The starting design is a 122-residue nanobody (VHH) set against the probable cobalt-precorrin-6B C(15)-methyltransferase (decarboxylating) of Methanothermobacter thermautotrophicus. All structures and binding outcomes here are predictions from a modeled interface, not measurements.

Target sequence: MIPDDEFIKNPSVPGPTAMEVRCLIMCLAEPGKNDVAVDVGCGTGGVTLELAGRVRRVYAIDRNPEAISTTEMNLQRHGLGDNVTLMEGDAPEALCKIPDIDIAVVGGSGGELQEILRIIKDKLKPGGRIIVTAILLETKFEAMECLRDLGFDVNITELNIARGRALDRGTMMVSRNPVALIYTGVSHENKD

Starting binder sequence: EVQLVESGGGVVQPGGSLRLSCAASGFTISNSIMYWYRQAAGIERELIASISIGGITDYVDSVKGRFTISRDNSENTMYLQMNSLRAEDTGLYYCASKILGPDGILDPPRYWGQGTLVTVSS

Computed backbone of the complex, before any changes:
């Protein structure tokens, strides 16, 4: 895992996703060297960089051109990116242009989560995995409901992380915002 | 046709300063990520500085605090201000770009100039 402080940061771009969260995402995604992955809402590139070191091909999508350029600069900084395609645009349109996938990580949806997950299901290879990250209660509910409606078994894990910060006189524990991972288990068969 | 032309190299004493220019044609630098690389004799080309589409900069540790990347969008030109130069900064300096295409796909660096030589010697 790449330490959080080794990422180029940009005030107009979210992230990176915390290292502990990226670690669990990789555990749940189980990336293999022949997998094709997509990172929807790549932001600063935290998840994209971790996938790039583990899979055959990554498609990283963000509507913000600064997110695309920040992710590219982070890929370059870490000697990654030969297997990454960076796509600026709205996620539903960009997703229609990629091949079938083994792994989908959805970190940002721009209010289009249901459409994004529907397209991802249509492109998901057998044994494919979907992981949605969420901090808002409304997003957690929407992700769970949509994935169930699409026929997946759905799991949720919420991470509450506190890190120690060294001070002159001791260590202070500093909490981070909770992050939920909504992820697929065994997919349901066709509903009709 | 995309072209990148570096200029401003020369011979300078340790502790001195130089300003390199990278004039771009065939694309708009405000829609691209721009880079400075350097190549010392016998060593592979290394990335030393970059600037995002929105102007966020990054540097390798060996040049932080001494080098400043910037751009002038009206002149379609990128710069590298190099201060407190050291003998180990001697090398051929290249600019490069990655251009965000109209299809939304970020192309790899496609164009390099011939480079401009910087020699730091007493």
């Amino acid at each position: 895992m790449i330490p959080d402080d080794e990422f180029i940061k940009n005030p107009s771009v979210p992230g990176p996703t915390a290292m502990e969260v990226r670690c669990l995402i990789m555990c749940l995604a189980e990336p293999g060297k022949n997998d094709v992955a997509v990172d929807v809402g790549c932001g600063t590139g935290g998840v994209t960089l971790e996938l790039a070191g583990r899979v055959r091909r990554v498609y990283a999508i963000d509507r913000n051109p600064e997110a695309i350029s920040t992710t590219e600069m982070n890929l370059q900084r870490h000697g990654l990116g030969d297997n990454v395609t960076l796509m600026e645009g709205d996620a539903p349109e960009a997703l229609c242009k990629i091949p079938d996938i083994d792994i989908a990580v959805v970190g940002g949806s721009g209010g289009e989560l249901q459409e994004i997950l529907r397209i991802i299901k249509d492109k998901l290879k057998p044994g494919g995995r979907i992981i949605v990250t969420a901090i808002l209660l409304e997003t957690k509910f929407e992700a769970m409901e949509c994935l169930r409606d699409l026929g997946f078994d759905v799991n949720i894990t919420e991470l509450n992380i506190a890190r120690g910060r060294a001070l002159d006189r001791g260590t202070m524990m500093v909490s981070r915002n909770p992050v939920a991972l909504i992820y697929t288990g065994v997919s349901h068969e066709n509903k009709d | 046709e995309v072209q990148l032309v570096e200029s401003g190299g020369g011979v300078v004493q340790p502790g001195g300063s130089l300003r390199l220019s990278c004039a771009a044609s065939g694309f708009t630098i405000s829609n691209s990520i721009m880079y400075w690389y350097r190549q010392a004799a016998g060593i592979e080309r290394e990335l030393i500085a970059s600037i995002s589409i929105g102007g966020i900069t990054d540097y390798v540790d060996s040049v932080k605090g001494r080098f400043t990347i910037s751009r002038d969008n009206s002149e379609n030109t990128m710069y590298l201000q190099m201060n407190s130069l050291r003998a180990e900064d001697t090398g051929l300096y290249y600019c490069a770009s990655k251009i965000l295409g109209p299809d939304g796909i970020l192309d790899p660096p496609r164009y390099w100039g011939q480079g401009t030589l910087v020699t730091v010697s007493s």

Numbering runs sequentially along each chain and follows no antibody scheme. The binder sits across a target helix bearing E66, S69, E72, M73, Q76 and R77. In CDR1, I33 rests on the middle of this helix. CDR2 hydrogen-bonds to target E66 and S69 and reaches the target loop containing I8 and N10, while framework L47 lies against target Q76. CDR3 pairs K98 with target E72 and runs backbone to backbone along the target strand from L86 to E88.

Each variant is made from, and compared with, the best design so far, called the reference.

## Variant 1: L106H

L106, in CDR3, lies against target I68, E72 and L86 and shares a backbone hydrogen bond with L86. If the binder is edited by L106H, it is predicted to bind far less strongly, and the starting design remains the reference. No reliable pose emerges, so the histidine's contacts are unknown. A polar ring is probably a poor substitute for leucine in this largely hydrophobic patch.

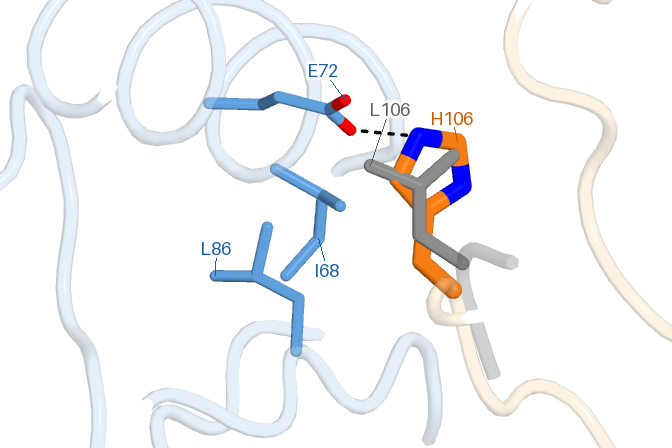
L106H beside target I68, E72 and L86, with the old side chain gray, the new one orange and target residues blue. In every panel, a dashed line is a polar contact in that particular model; the text goes by what most predictions agree on, which may be fewer bonds.

## Variant 2: S52K/G104K

In CDR2, S52 hydrogen-bonds to target E66 and touches M73, while in CDR3 the G104 backbone pairs with that of target E88. Once S52K/G104K is introduced, predicted binding is much looser, and the pair is dropped. The complex cannot be placed with confidence. Either lysine might crowd a site that held a small residue, but their effects cannot be separated.

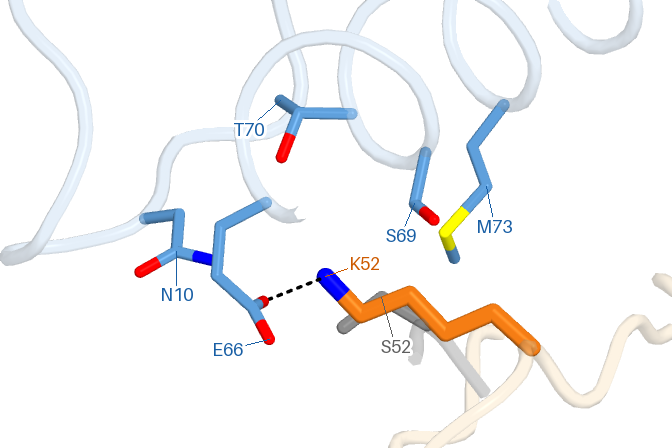
S52K with target N10, E66, S69, T70 and M73.

## Variant 3: N31R

N31, in CDR1, has no persistent contact with the target. With N31R, the binder ranks above the reference in predicted binding, and the mutation is carried forward. R31 forms a salt bridge with target E88, and binder L100 now meets target P65, although binder Y35 and S52 lose their contacts with target E72 and M73, respectively. The gain plausibly comes from a long, positive side chain reaching a carboxylate that asparagine did not engage.

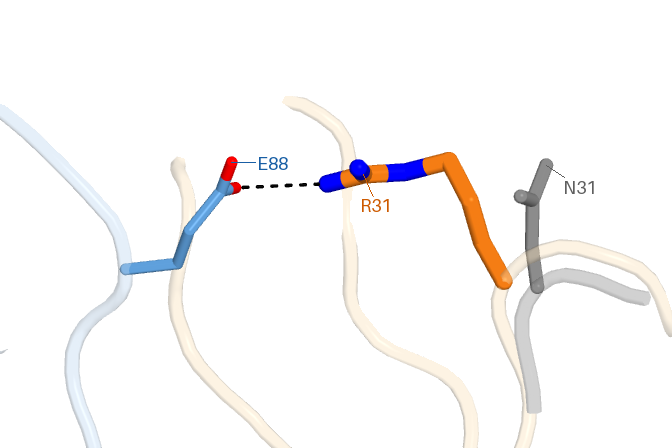
N31R with target E88.

## Variant 4: I53G/I56T

In CDR2, I53 rests on target S69 and bonds to it through the backbone, and I56 lies against target N10. The computed verdict on I53G/I56T is strongly destabilizing for binding, so the reference stands. T56 hydrogen-bonds to target N10, but G53 only grazes target E66 and S69, and binder I33 and L100 lose some packing. Glycine may cost both surface coverage and loop rigidity, though this variant does not isolate it.

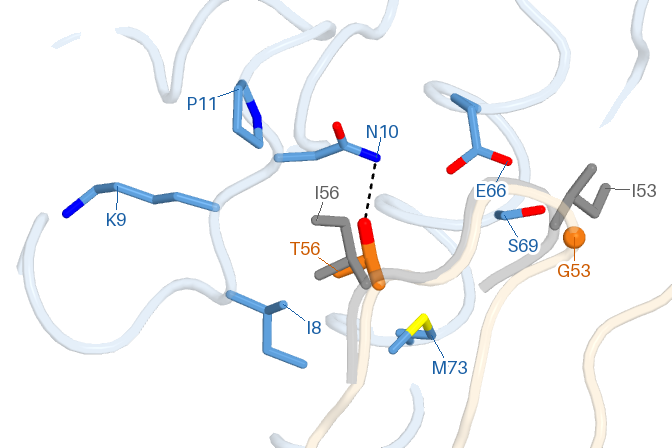
I53G and I56T with target residues including N10, E66, S69 and M73.

## Variant 5: G55R/D58A

G55, in CDR2, only brushes target E66, whereas nearby D58 contacts target I8 and forms a salt bridge with target R77. If the binder receives G55R/D58A, it is expected to bind less strongly, and neither mutation is kept. R55 finds no lasting partner, A58 cannot make the salt bridge, and binder S52 and G54 lose their hydrogen bonds to target E66. The missing charge pair, a disturbed CDR2 turn, or both could be responsible.

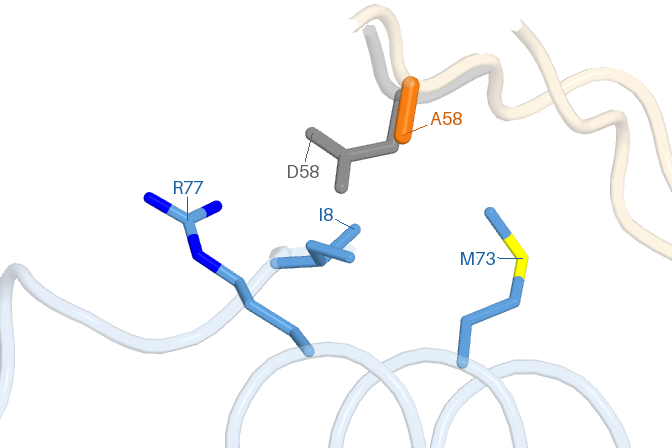
D58A with target I8, M73 and R77.

## Variant 6: S50L/S52R

In CDR2, S50 lies just within reach of target M73, and S52 hydrogen-bonds to target E66. Once S50L/S52R is in place, the binder is predicted to hold the target far more loosely, and the reference is unchanged. The pose is too uncertain to assign contacts. Arginine could in principle pair with target E66, but the two larger side chains may not fit against the helix.

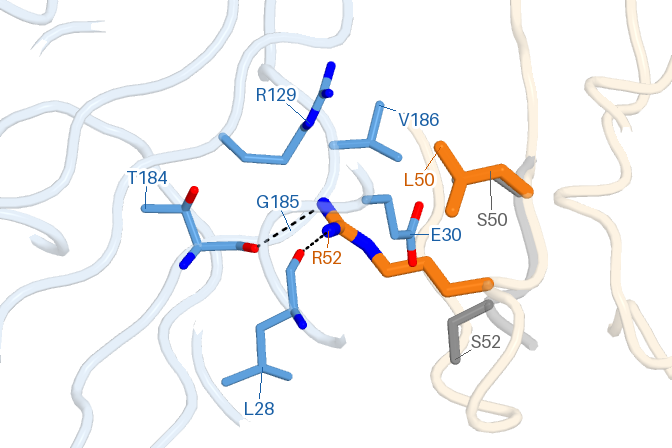
S50L and S52R, with the old binder laid onto the new pose, near target L28, E30, R129, T184, G185 and V186.

## Variant 7: I53G/I56V

This variant again removes the binder's I53 side chain from target S69, now with valine replacing I56 against target N10. With I53G/I56V, predicted binding falls far below the reference, and the pair is set aside. V56 preserves the contact with target N10, but G53 hardly engages the helix, and binder R31 loses its salt bridge to target E88. A similar result with either threonine or valine at position 56 points toward the shared glycine.

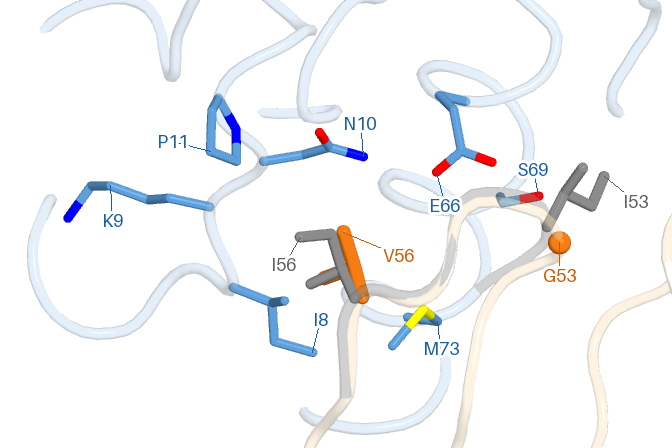
I53G and I56V with target residues including N10, E66, S69 and M73.

## Variant 8: S50L/K98R

Binder S50 makes marginal contact with target M73, and K98 in CDR3 lies against target E72 in a salt bridge. The model judges S50L/K98R destabilizing for binding, and it is not retained. R98 keeps the salt bridge and L50 reaches target M73. However, binder I33 loses that methionine, and binder S52 and G54 release target E66. The added bulk may shift CDR2 away from its hydrogen bonds.

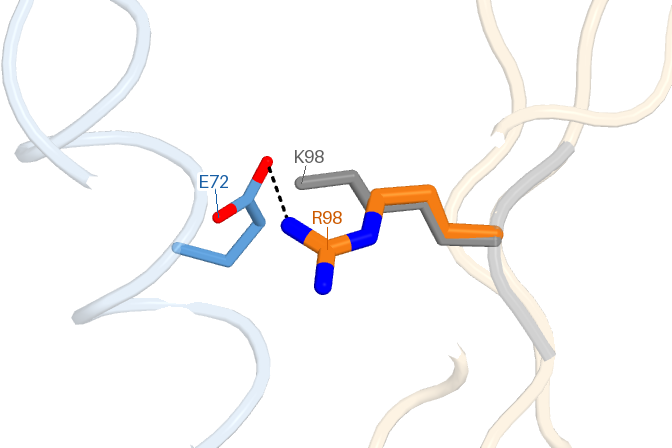
K98R with target E72.

## Variant 9: T28S/P108R

Neither T28 in CDR1 nor P108 in CDR3 consistently touches the target. If the binder is edited by T28S/P108R, it is predicted to bind slightly more strongly, and this variant becomes the reference. S28 stays out of contact, while R108 forms a salt bridge with target E72 and hydrogen-bonds to the backbone of target G81 and V84. Binder I53 also gains packing against target P65. Arginine is the likelier contributor, although it is not tested alone.

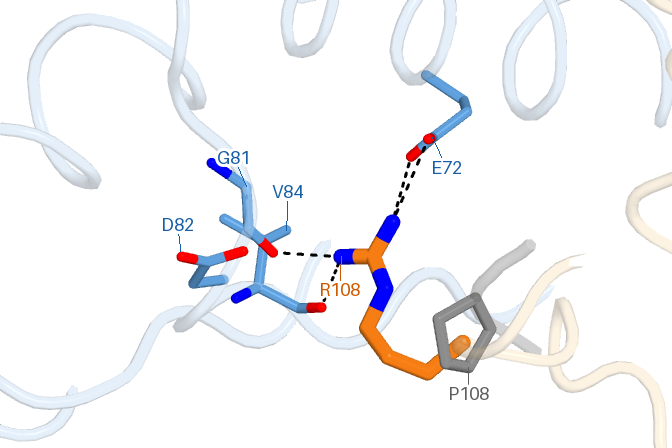
P108R with target E72, G81, D82 and V84.

## Variant 10: S32A/I56T

S32, in CDR1, has no stable target partner, and binder I56 rests on target N10. Once S32A/I56T is introduced, the binder is expected to bind about as before, so the reference holds. A32 remains uninvolved, and T56 adds hydrogen bonds to target N10 and E66. Binder L47 and R110 both lose contact with target Q76, which may offset any benefit.

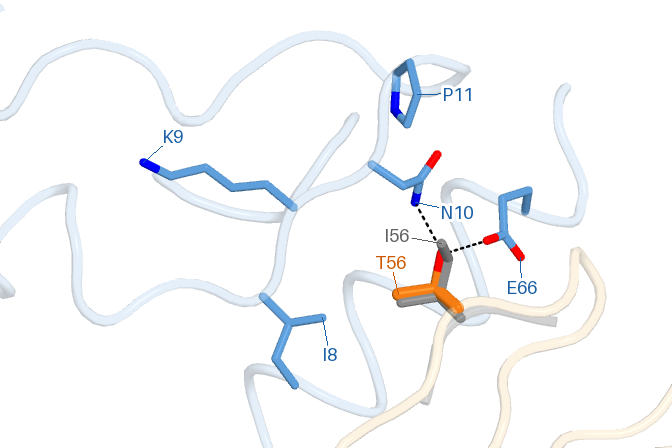
I56T with target I8, K9, N10, P11 and E66.

## Variant 11: D107S

D107 lies in CDR3 without a steady hold on the target. With D107S, the binder likely ranks alongside the reference in modeled binding, and the mutation is left out. S107 is equally uninvolved, suggesting that this side chain matters little to the interface. The binder's D103 backbone gains a bond to target K97, and binder I105 meets target M87, with no evident benefit.

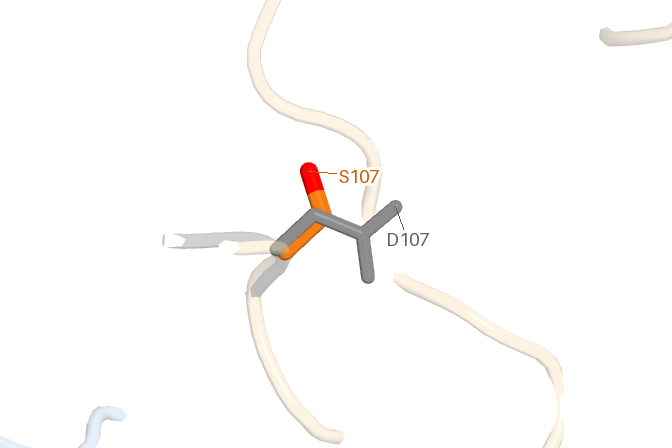
D107S, with no target residue close enough to be drawn.

## Variant 12: I56T/D107S

This pairing replaces binder I56, which lies against target N10, and D107, which has no regular partner. The predicted effect of I56T/D107S is neutral for binding, and the reference is retained. T56 keeps the packing and again hydrogen-bonds to target N10 and E66, while S107 stays free. Since D107S alone is also neutral, threonine seems to add little, perhaps because its new bonds merely replace bonds to water.

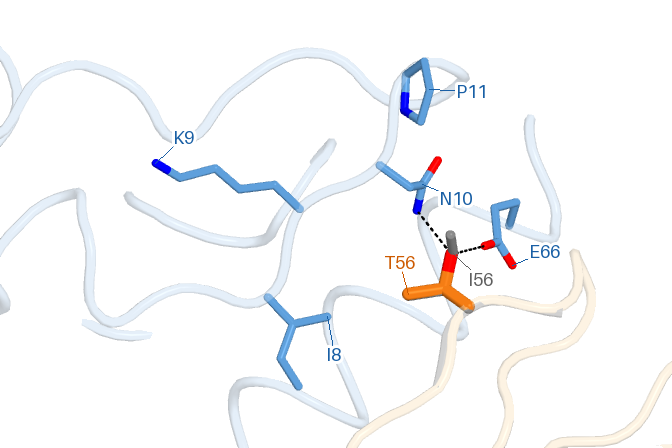
I56T beside target I8, K9, N10, P11 and E66.

## Variant 13: I56T/P109D

The same mutation of binder I56, next to target N10, is now combined with a change at P109, a CDR3 residue with no sustained target contact. If the binder carries I56T/P109D, it is predicted to bind slightly more strongly, and both mutations enter the reference. T56 bonds to target N10 and E66 as before, and D109 finds no partner. The neutral results of variants 10 and 12 suggest a role for D109, but the contacts do not explain it.

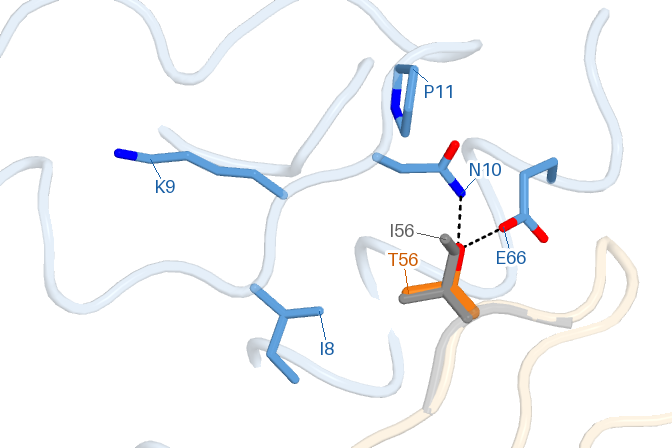
I56T and the neighboring target residues I8, K9, N10, P11 and E66.

## Variant 14: I33S/G55Y

I33, in CDR1, covers target S69, E72 and M73, while binder G55 skims target E66. Once I33S/G55Y is made, modeled binding is looser, and the variant is discarded. S33 hydrogen-bonds to target S69, binder Y35 gains contacts with target M73 and Q76, and Y55 makes none that last. Binder S52, I53 and G54 all lose their bonds to target E66. Reduced hydrophobic cover or an altered CDR2 turn could account for the decline.

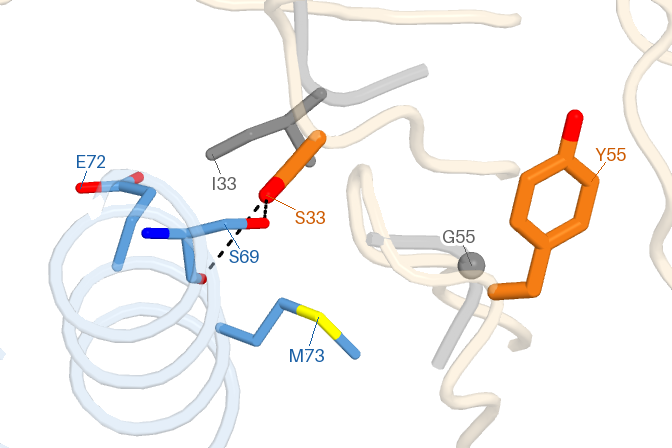
I33S and G55Y with target S69, E72 and M73.

## Variant 15: I53G/T56V

Binder I53 now lies against target P65 and S69, with backbone bonds to E66 and S69, and binder T56 hydrogen-bonds to target N10 and E66. With I53G/T56V, the binder is predicted to rank below the reference, which stays in place. G53 retains only its backbone bond to target E66, and V56 touches target N10 without hydrogen bonding. Every variant containing I53G fares worse, which supports a packing role for the isoleucine, though position 56 always changes too.

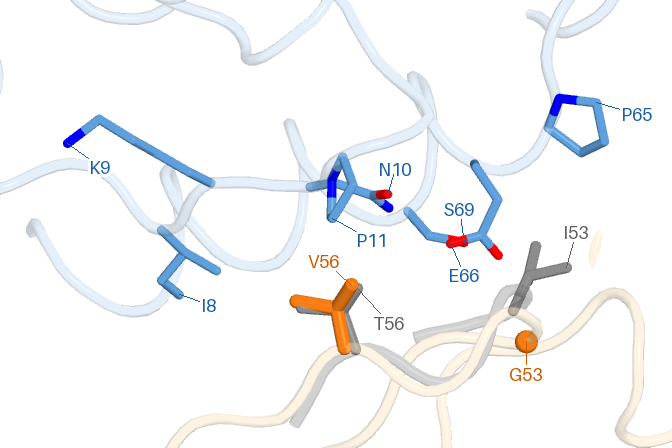
I53G and T56V with target residues including N10, P65, E66 and S69.

## Variant 16: I105Y

I105, in CDR3, makes only glancing contact with the target strand at T85, L86 and M87. The computed verdict on I105Y is neutral for binding, and isoleucine is kept. Tyrosine does settle against target T85 and M87. That extra packing may be too exposed to contribute much.

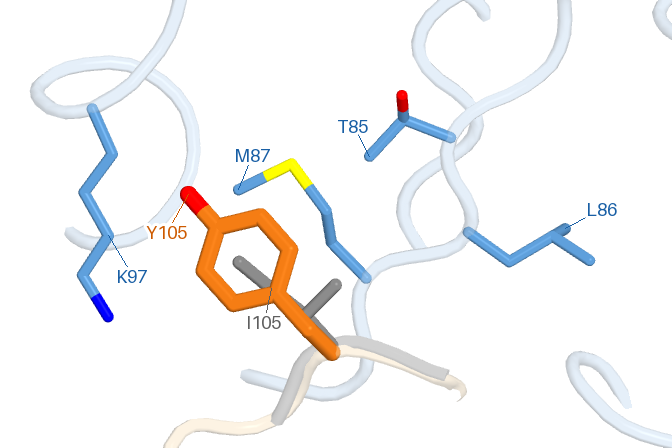
I105Y with target T85, L86, M87 and K97.

## Variant 17: I53H/G104L

Binder I53 covers target P65 and S69 and bonds through its backbone to E66 and S69, while binder G104 pairs with the backbone of target E88. If the binder is edited by I53H/G104L, it is expected to bind far less strongly, and the pair is rejected. L104 preserves the backbone pairing. H53 contacts target P65 and E66 and hydrogen-bonds to S69, but the backbone bonds at this position disappear, as does the bond from binder T56 to target E66. A poorer CDR2 fit is plausible, though strain from replacing the glycine cannot be excluded.

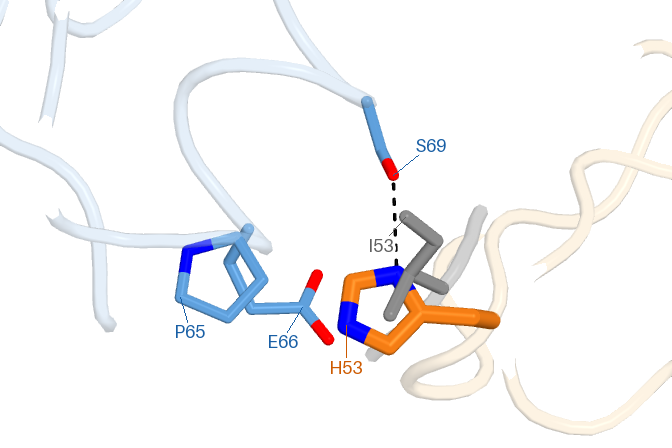
I53H with target P65, E66 and S69.

## Variant 18: S50M/D58W

Binder S50 scarcely reaches target M73, and binder D58 touches target I8 while pairing with R77. Once S50M/D58W is introduced, predicted binding is much as before, and the reference is unchanged. M50 lies against target M73 and Q76, and W58 against target I8 and R77. This broader packing may compensate for the lost salt bridge and for contacts lost by binder L47, I53 and T56.

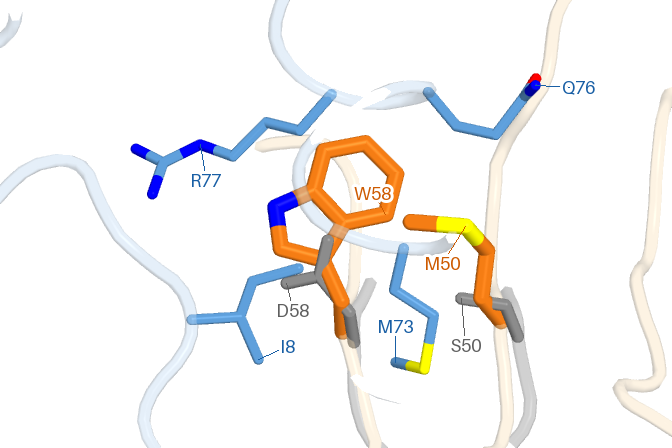
S50M and D58W with target I8, M73, Q76 and R77.

## Variant 19: S52L/K98H

Binder S52 hydrogen-bonds to target E66 and touches M73, and binder K98 forms a salt bridge with target E72. With S52L/K98H, predicted binding ranks below the reference, and neither mutation is kept. L52 rests on target S69 and M73, but binder positions 52 to 54 lose their hydrogen bonds to target E66. H98, shorter and mostly uncharged, only grazes target E72 and Q76. The new packing apparently cannot replace these polar anchors.

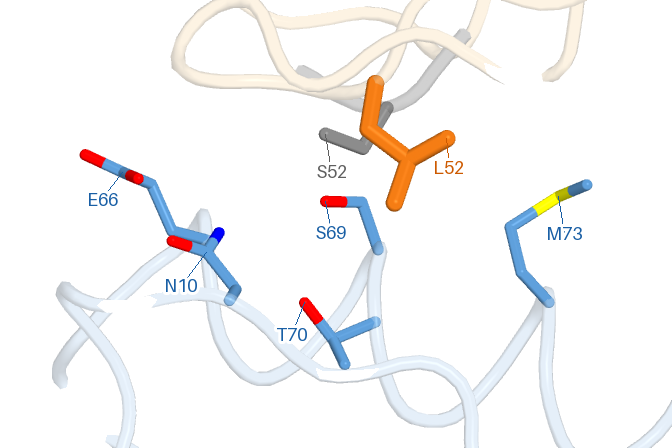
S52L with target N10, E66, S69, T70 and M73.

## The resulting design

The best design is variant 13, which carries T28S/N31R/I56T/P108R/P109D relative to the start. It ranks far above the starting design in predicted binding, and its interface is modeled with confidence.

Final binder sequence: EVQLVESGGGVVQPGGSLRLSCAASGFSISRSIMYWYRQAAGIERELIASISIGGTTDYVDSVKGRFTISRDNSENTMYLQMNSLRAEDTGLYYCASKILGPDGILDRDRYWGQGTLVTVSS

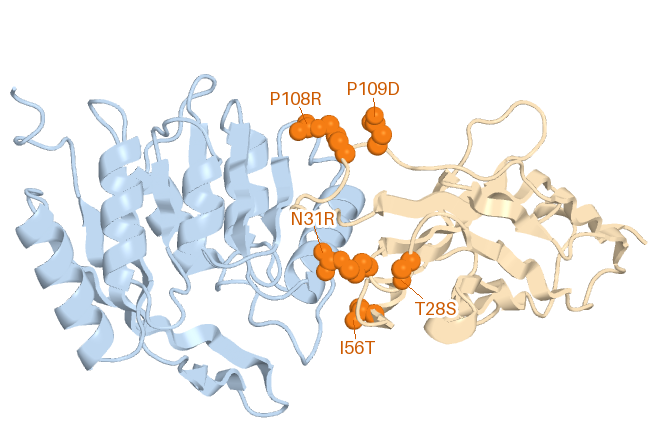
The whole final complex, with the target pale blue, the binder pale orange and side chains that differ from the start shown as orange spheres.

The predictions favor a binder that covers the target helix and neighboring strand with aliphatic side chains: I33 over target S69, E72 and M73, I53 over target P65 and S69, and L106 against target I68 and L86. Small residues at binder positions 52, 54 and 104 accompany the hydrogen bonds to target E66 and the backbone of target E88.

Around this core, the predictions favor complementary charges, with R31 facing target E88, K98 facing target E72 and D58 facing target R77. Of these, only R31 is tested alone, and tryptophan is tolerated at 58 alongside M50. Arginine also appears useful at 108, though its partners vary: in the final model it bonds to target T85 and the D82 backbone and sits near the like-charged target R57. Binder position 56 accepts isoleucine or threonine, and the changes tried at 105 and 107 make little difference.

The changes to avoid are histidine at binder position 106 and, on the evidence of paired mutations, bulky residues at 52, 55 or 104, glycine or histidine at 53, serine at 33, alanine at 58 and replacement of K98. Above all, the predictions favor adding contacts at the rim while leaving the CDR2 hydrogen bonds to target E66 intact.